Side-chain swaps in a nanobody directed at Agaricus bisporus nuclear transport factor 2

The nanobody covered a surface of nuclear transport factor 2 from Agaricus bisporus made up of the N-terminal helical region, neighbouring strands and the loops between them. All structures and effects described here were predicted by computation, and none was tested experimentally.

Target sequence: MDLAAQFTQFYYPTFAANRAGLAALYRDDSKLTWEGGQVVGQAAIVEKLTTLPFQKVEHKVLTTDMQPMENNNLIIVVTGLLVVDDSQNPLQFSQAFVLKQVEQSFYVQNDVFRLNYGS

Starting nanobody: QVQLQQSGGGLVQAGGSLRLSCAASGRNFVILAAGWFRQAPGKEREFVGGIEWWTGATTYADSVRGRFTISRDDAKATVYLQMNSLKPEDTAVYYCATDIYDFDSPDLDVPLIWGQGTQVTVSS

This is the structural model for those sequences.
């Protein structure tokens, strides 16, 4: 199983089950852009994710792409479907992560999430 | 290539303690997860416990929960298994295994790398 698959298979189930559990992935220099709204830092990011206006969510990952960057950073781009509160109308989404190496581990330095509305 | 070196096993009396170590060495890599497995004579290898490297979250088999503790030292690329209240049924060869991403490798796979095994013998 490749690294992008391991990351997404951890990230999205944790998001669905316990979004506060994602806190360990973010640090004070982490940045999230969620539908154009930007937040900086671990505490602000976790607060944003835990206050999103839905109680139940499922991400159905359709594609993942990964590229190495300089300094052993990695970019992961995900597209898929978001099912919110048992809606019968899944939303299309794209999400980009930049993972930064610290010692023998990664954290999410950048996180950009967009819902994909037609043209 | 990344290799794993295990240490810390041996002979111990029931009720005793041992700490196993498993150190990863190589160039330019990260660890995504590490785990401990054991194989008693005549039995299949069984999961003992694991740790997710980036969060430190641990999981344990029921047979060892409360007695064994997994920890990590990220700077030393080392995972530990602290075994307390040992029982004769804990006698086995213990293996560490890690999911390693090697930045120098041309493929994107995260292979599972195994240590050489360490004998633990618990006498009654």

Residues were numbered sequentially along each chain, not by an antibody scheme. Every swap was in the binder, and each mutant was made from, and compared with, the best design so far.

(1) Introducing F29M+V30I gave essentially no shift in predicted binding. In CDR1, Met29 packed against target Gln104 as Phe29 had, and added a backbone hydrogen bond to target Gln101. Ile30 kept the valine's contacts with target Gln101, Ser105 and Phe106 but not Gln104. Gains and losses may have balanced, and the starting design was retained.

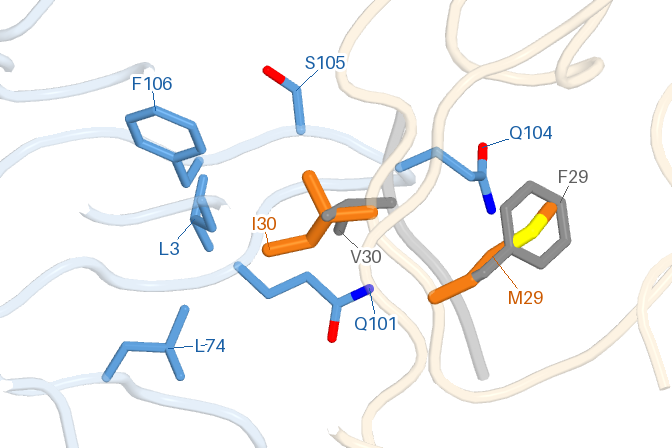
F29M+V30I near target Gln101, Gln104, Ser105 and Phe106, with old side chains in gray, new ones in orange and target residues in blue. Each close-up shows one of several predicted models, with close polar atoms joined by dashes; the text counts only contacts that most of the models share.

(2) The T55R+L108Y variant was predicted to be a stronger binder than the starting design. In CDR3, Leu108 had only grazed the target, whereas Tyr108 lay against target Met66 and Pro68 and made a main-chain hydrogen bond with Leu3. In CDR2, Arg55 kept the threonine's contact with target Phe10 but lost Ala24. The closer fit of CDR3 was a plausible, though not isolated, source of the gain. Both swaps were carried forward.

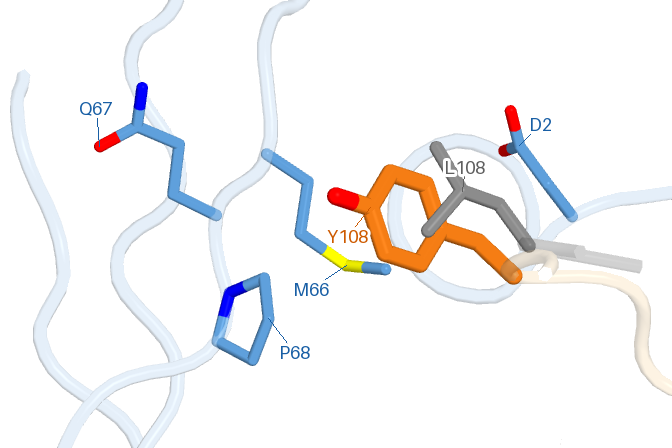
L108Y beside target Asp2, Met66 and Pro68.

(3) With N28T+E52M in place, predicted binding fell sharply. Asn28 in CDR1 had hydrogen-bonded to target Asn72, and Glu52 in CDR2 had lain beside target Phe10. The shorter threonine might not have reached Asn72, but the mutant could not be placed reliably on the target, so the cause remained unclear. It was discarded.

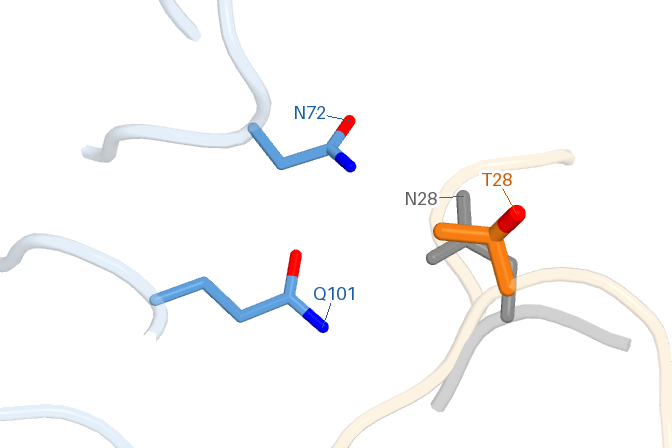
N28T near target Asn72 and Gln101.

(4) Upon V30A+F103R, the modelled complex formed much more readily. Phe103 in CDR3 had packed against target Asn72, Gln101 and Phe106; Arg103 stayed against Asn72 and hydrogen-bonded to Gln101, suggesting that these amides suited a polar partner. Ala30 kept only target Phe106 among the valine's neighbours. Its smaller size may have let the target's Gln104 loop settle closer, since binder Ile31 and framework Asp74 gained contacts there. The pair was kept.

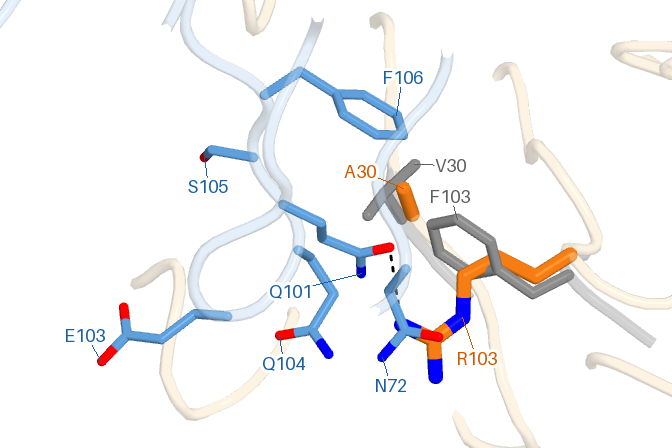
V30A+F103R with target Asn72, Gln101, Gln104 and Phe106.

(5) For E52N+R55T+Y108L, predicted binding went up. The restored Thr55 regained target Ala24 while giving up the arginine's hydrogen bond to the Gly21 backbone. The restored Leu108 kept target Met66 but lost Pro68 and the bond to Leu3. Asn52, like the glutamate, only brushed target Phe10, and binder Trp54 gained target Leu3. These contacts did not clearly explain the gain, although removing charges beside a nonpolar patch may have helped. The best design so far now carried V30A+E52N+F103R.

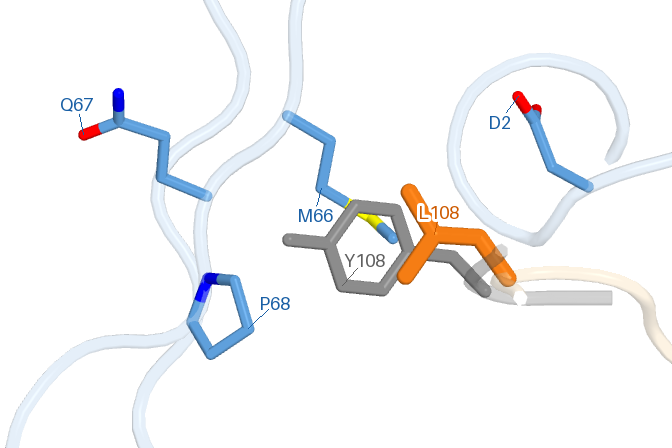
Y108L beside target Asp2, Met66 and Pro68.

(6) Introducing Y101D+D109R brought a large decline in predicted binding. Tyr101 in CDR3 had rested on target Leu3, Leu74 and Phe106, of which Asp101 reached only Leu3. A short, charged side chain was probably a poor substitute for a ring on this hydrophobic surface. Arg109 made no lasting contact where Asp109 had been marginal, and binder Asp99 lost its hydrogen bond to target Gln6. Neither swap was kept.

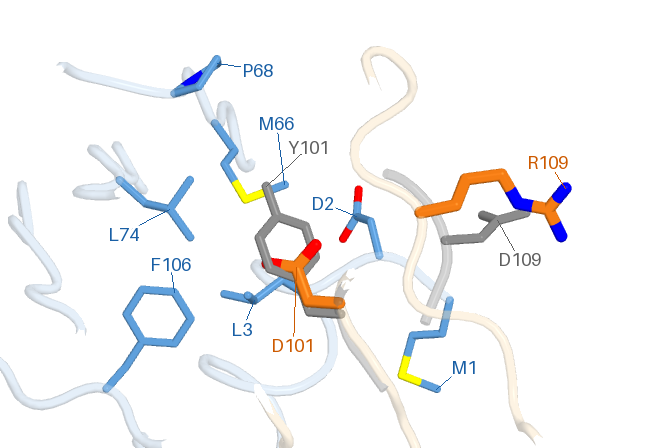
Y101D+D109R with target Met1, Asp2, Leu3, Leu74 and Phe106.

(7) The F29I+R103P variant was a weaker predicted binder than the best design so far and was dropped. Arg103 had hydrogen-bonded to target Asn72 and Gln101, whereas Pro103, which has no donor group, only skimmed Asn72. Ile29 preserved the backbone bond to target Gln101 but no longer packed on Gln104. Either loss could have contributed.

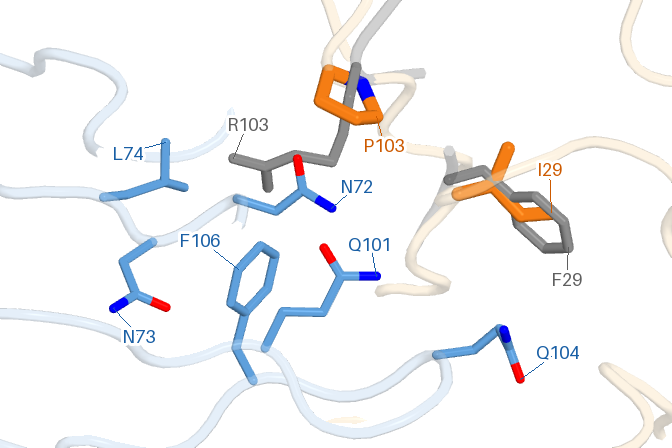
F29I+R103P near target Asn72, Gln101 and Gln104.

(8) With D99P+D109S in place, predicted binding fell steeply, and no dependable binding mode emerged. Asp99 had hydrogen-bonded to target Gln6, while Asp109 had lain at the fringe near target Met1 and Asp2. Proline could not supply the same side-chain bond and may also have distorted the base of CDR3. The mutant was set aside.

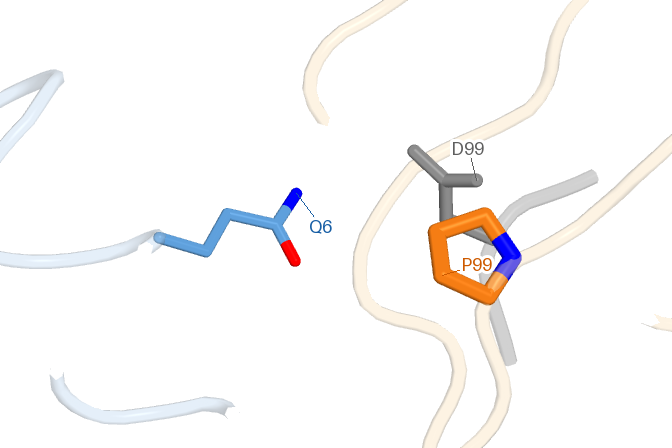
D99P beside target Gln6.

(9) Upon A30H+T55M, the modelled complex formed far less readily. Ala30 had sat against target Phe106, and Thr55 against target Phe10 and Ala24. Both replacements were bulkier, but the binder's placement was too uncertain to reveal any crowding. Position 55 had earlier accommodated arginine, which pointed tentatively to His30. Both swaps were rejected.

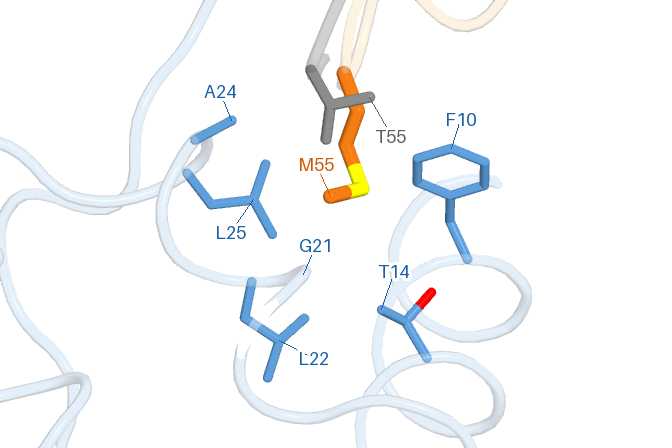
T55M near target Phe10, Ala24 and Leu25.

(10) For L32N+L108Y, predicted binding went down. Leu32 in CDR1 had packed among target Leu3, Gln6 and Phe106; Asn32 exchanged this for a hydrogen bond to Gln6, and binder Asp99 lost its own bond to that residue. Tyr108 made the same contacts as in mutant 2, so lost hydrophobic packing at position 32 seemed the likelier cause. The best design so far was unchanged.

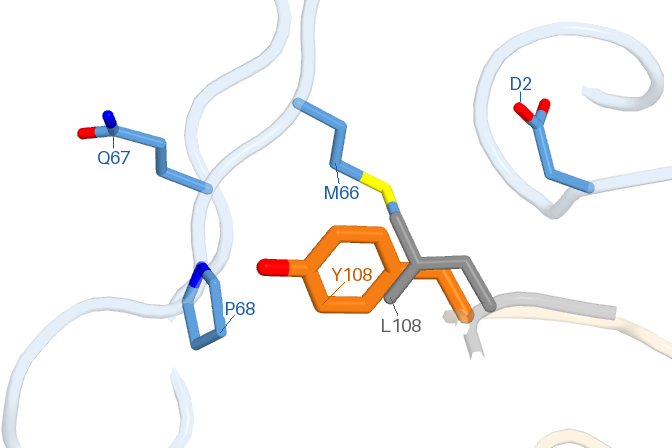
L108Y with target Met66, Gln67 and Pro68.

(11) Introducing F29Y+A30R+Y101S produced a large drop in predicted binding, and the mutant was not pursued. Phe29 had contacted target Gln101 and Gln104, and Ala30 target Phe106, while Tyr101 had covered target Leu3, Leu74 and Phe106. No trustworthy complex was obtained. The result resembled earlier ones with a large residue at 30 or no ring at 101, but could not be assigned to one swap.

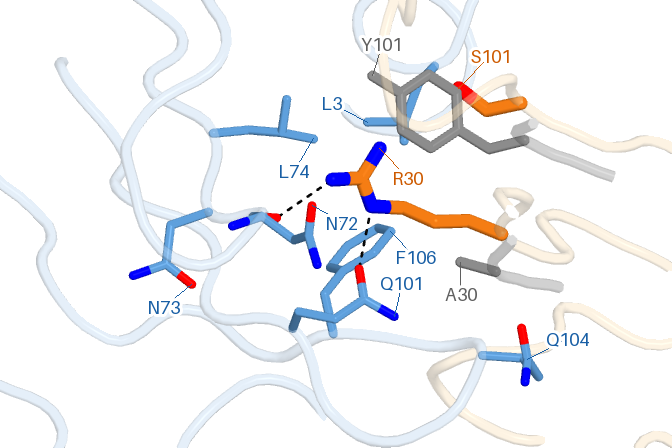
A30R+Y101S near target Leu3, Leu74, Gln101 and Phe106.

(12) The R103N+V110K variant was predicted to bind about as well as the best design so far, which was retained. Asn103 lost the arginine's hydrogen bonds to target Asn72 but still packed there and bonded to target Gln101, suggesting that a positive charge was dispensable. Lys110 gave up the valine's contacts with target Met1, Asp2 and Leu3. New contacts from binder Asn28 to target Asn72 and binder Pro106 to target Pro68 may have compensated.

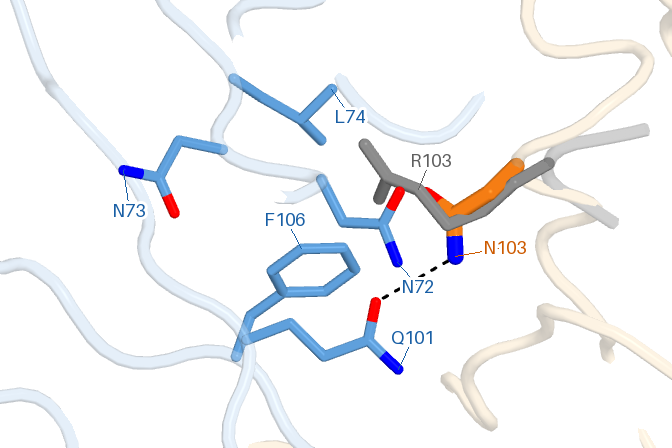
R103N with target Asn72, Gln101 and Phe106.

(13) With I31P+T55I in place, predicted binding fell markedly. Ile31 in CDR1 had made a main-chain hydrogen bond with target Gln104, which disappeared with proline, a conformationally restricted residue lacking a backbone NH. Binder Trp53 and Asp74 also lost their bonds to target Ser105 and Gln104, respectively. Ile55 kept target Phe10 and Ala24 and added Leu25, so the proline was the more probable cause. Neither swap was carried forward.

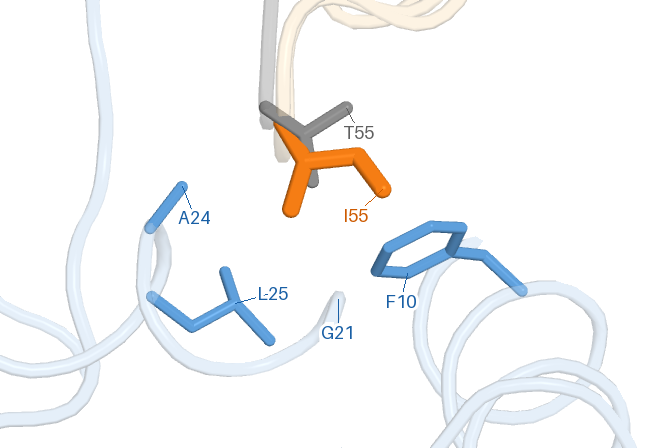
T55I with target Phe10, Ala24 and Leu25.

(14) Upon L32M+Y101F+D109E, the modelled complex formed less readily. Phe101 reproduced the tyrosine's packing, and Glu109 remained peripheral. Met32 kept target Leu3 and Gln6 but lost Phe106, while binder Trp53 lost its bond to target Ser105 and Trp54 its contact with target Phe10. The branched leucine may have fitted better than flexible methionine, although the tyrosine hydroxyl could also have mattered. The mutant was discarded.

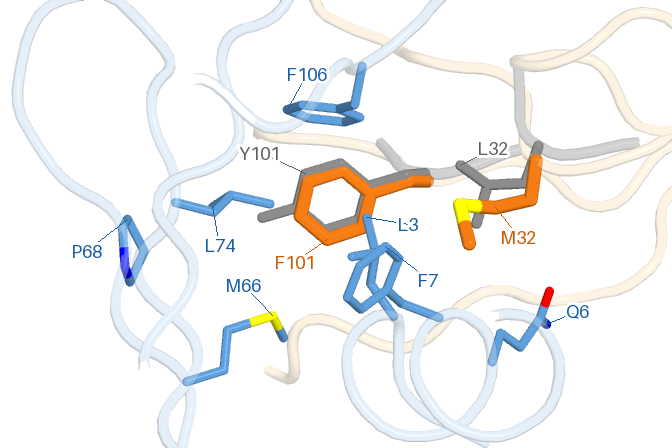
L32M+Y101F among target Leu3, Gln6, Leu74 and Phe106.

(15) For R103H+L108G, predicted binding went up. His103 lost the arginine's hydrogen bonds to target Asn72 but kept the bond to Gln101 and packed on Asn72 and Phe106, apparently combining the advantages of a ring and a polar group. Gly108 gave up target Met66 and made a main-chain hydrogen bond with Leu3, while binder Tyr101 took over the Met66 contact. Both swaps were kept.

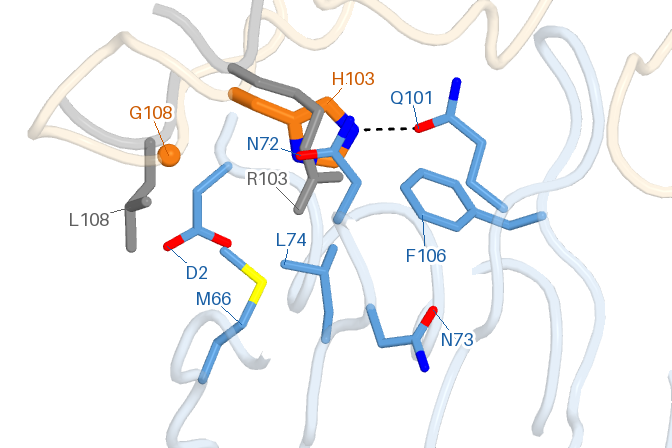
R103H+L108G with target Met66, Asn72, Gln101 and Phe106.

Mutant 15 was the best design overall. It differed from the start by V30A+E52N+F103H+L108G and was predicted to bind much more strongly, with a confidently modelled interface.

Final nanobody: QVQLQQSGGGLVQAGGSLRLSCAASGRNFAILAAGWFRQAPGKEREFVGGINWWTGATTYADSVRGRFTISRDDAKATVYLQMNSLKPEDTAVYYCATDIYDHDSPDGDVPLIWGQGTQVTVSS

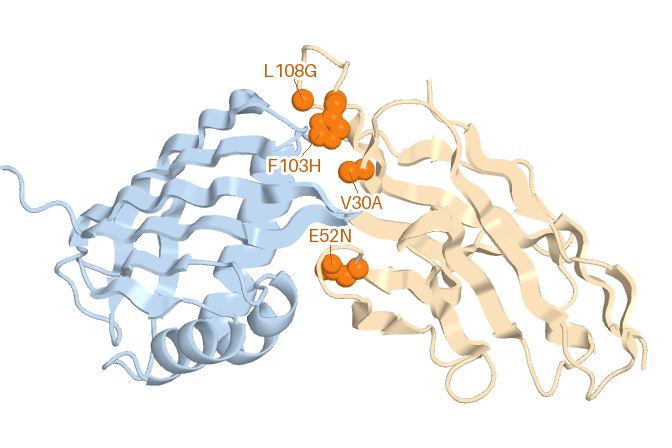
The whole final complex, with the target in pale blue, the binder in pale orange and side chains that differ from the start as orange spheres.

Taken together, the predictions favored nonpolar cover for the target's hydrophobic surface: binder Leu32 against Leu3 and Phe106, Tyr101 over Leu3, Met66, Leu74 and Phe106, and Trp54 against Phe7, Phe10, Leu25, Leu99 and Phe106. At the polar margins, they favored a hydrogen-bonding side chain at binder position 103 facing target Gln101, and binder Asp99 facing target Gln6. Main-chain bonds from binder Ile31 to target Gln104 and binder Gly108 to target Leu3 also anchored the best model, which had a small residue at 30 and neutral ones at 52 and 55. Because swaps were always combined, individual preferences remained inferences. On that basis, the changes to avoid were proline at binder positions 31, 99 or 103, histidine or arginine at 30, small polar residues at 101, and replacement of Leu32.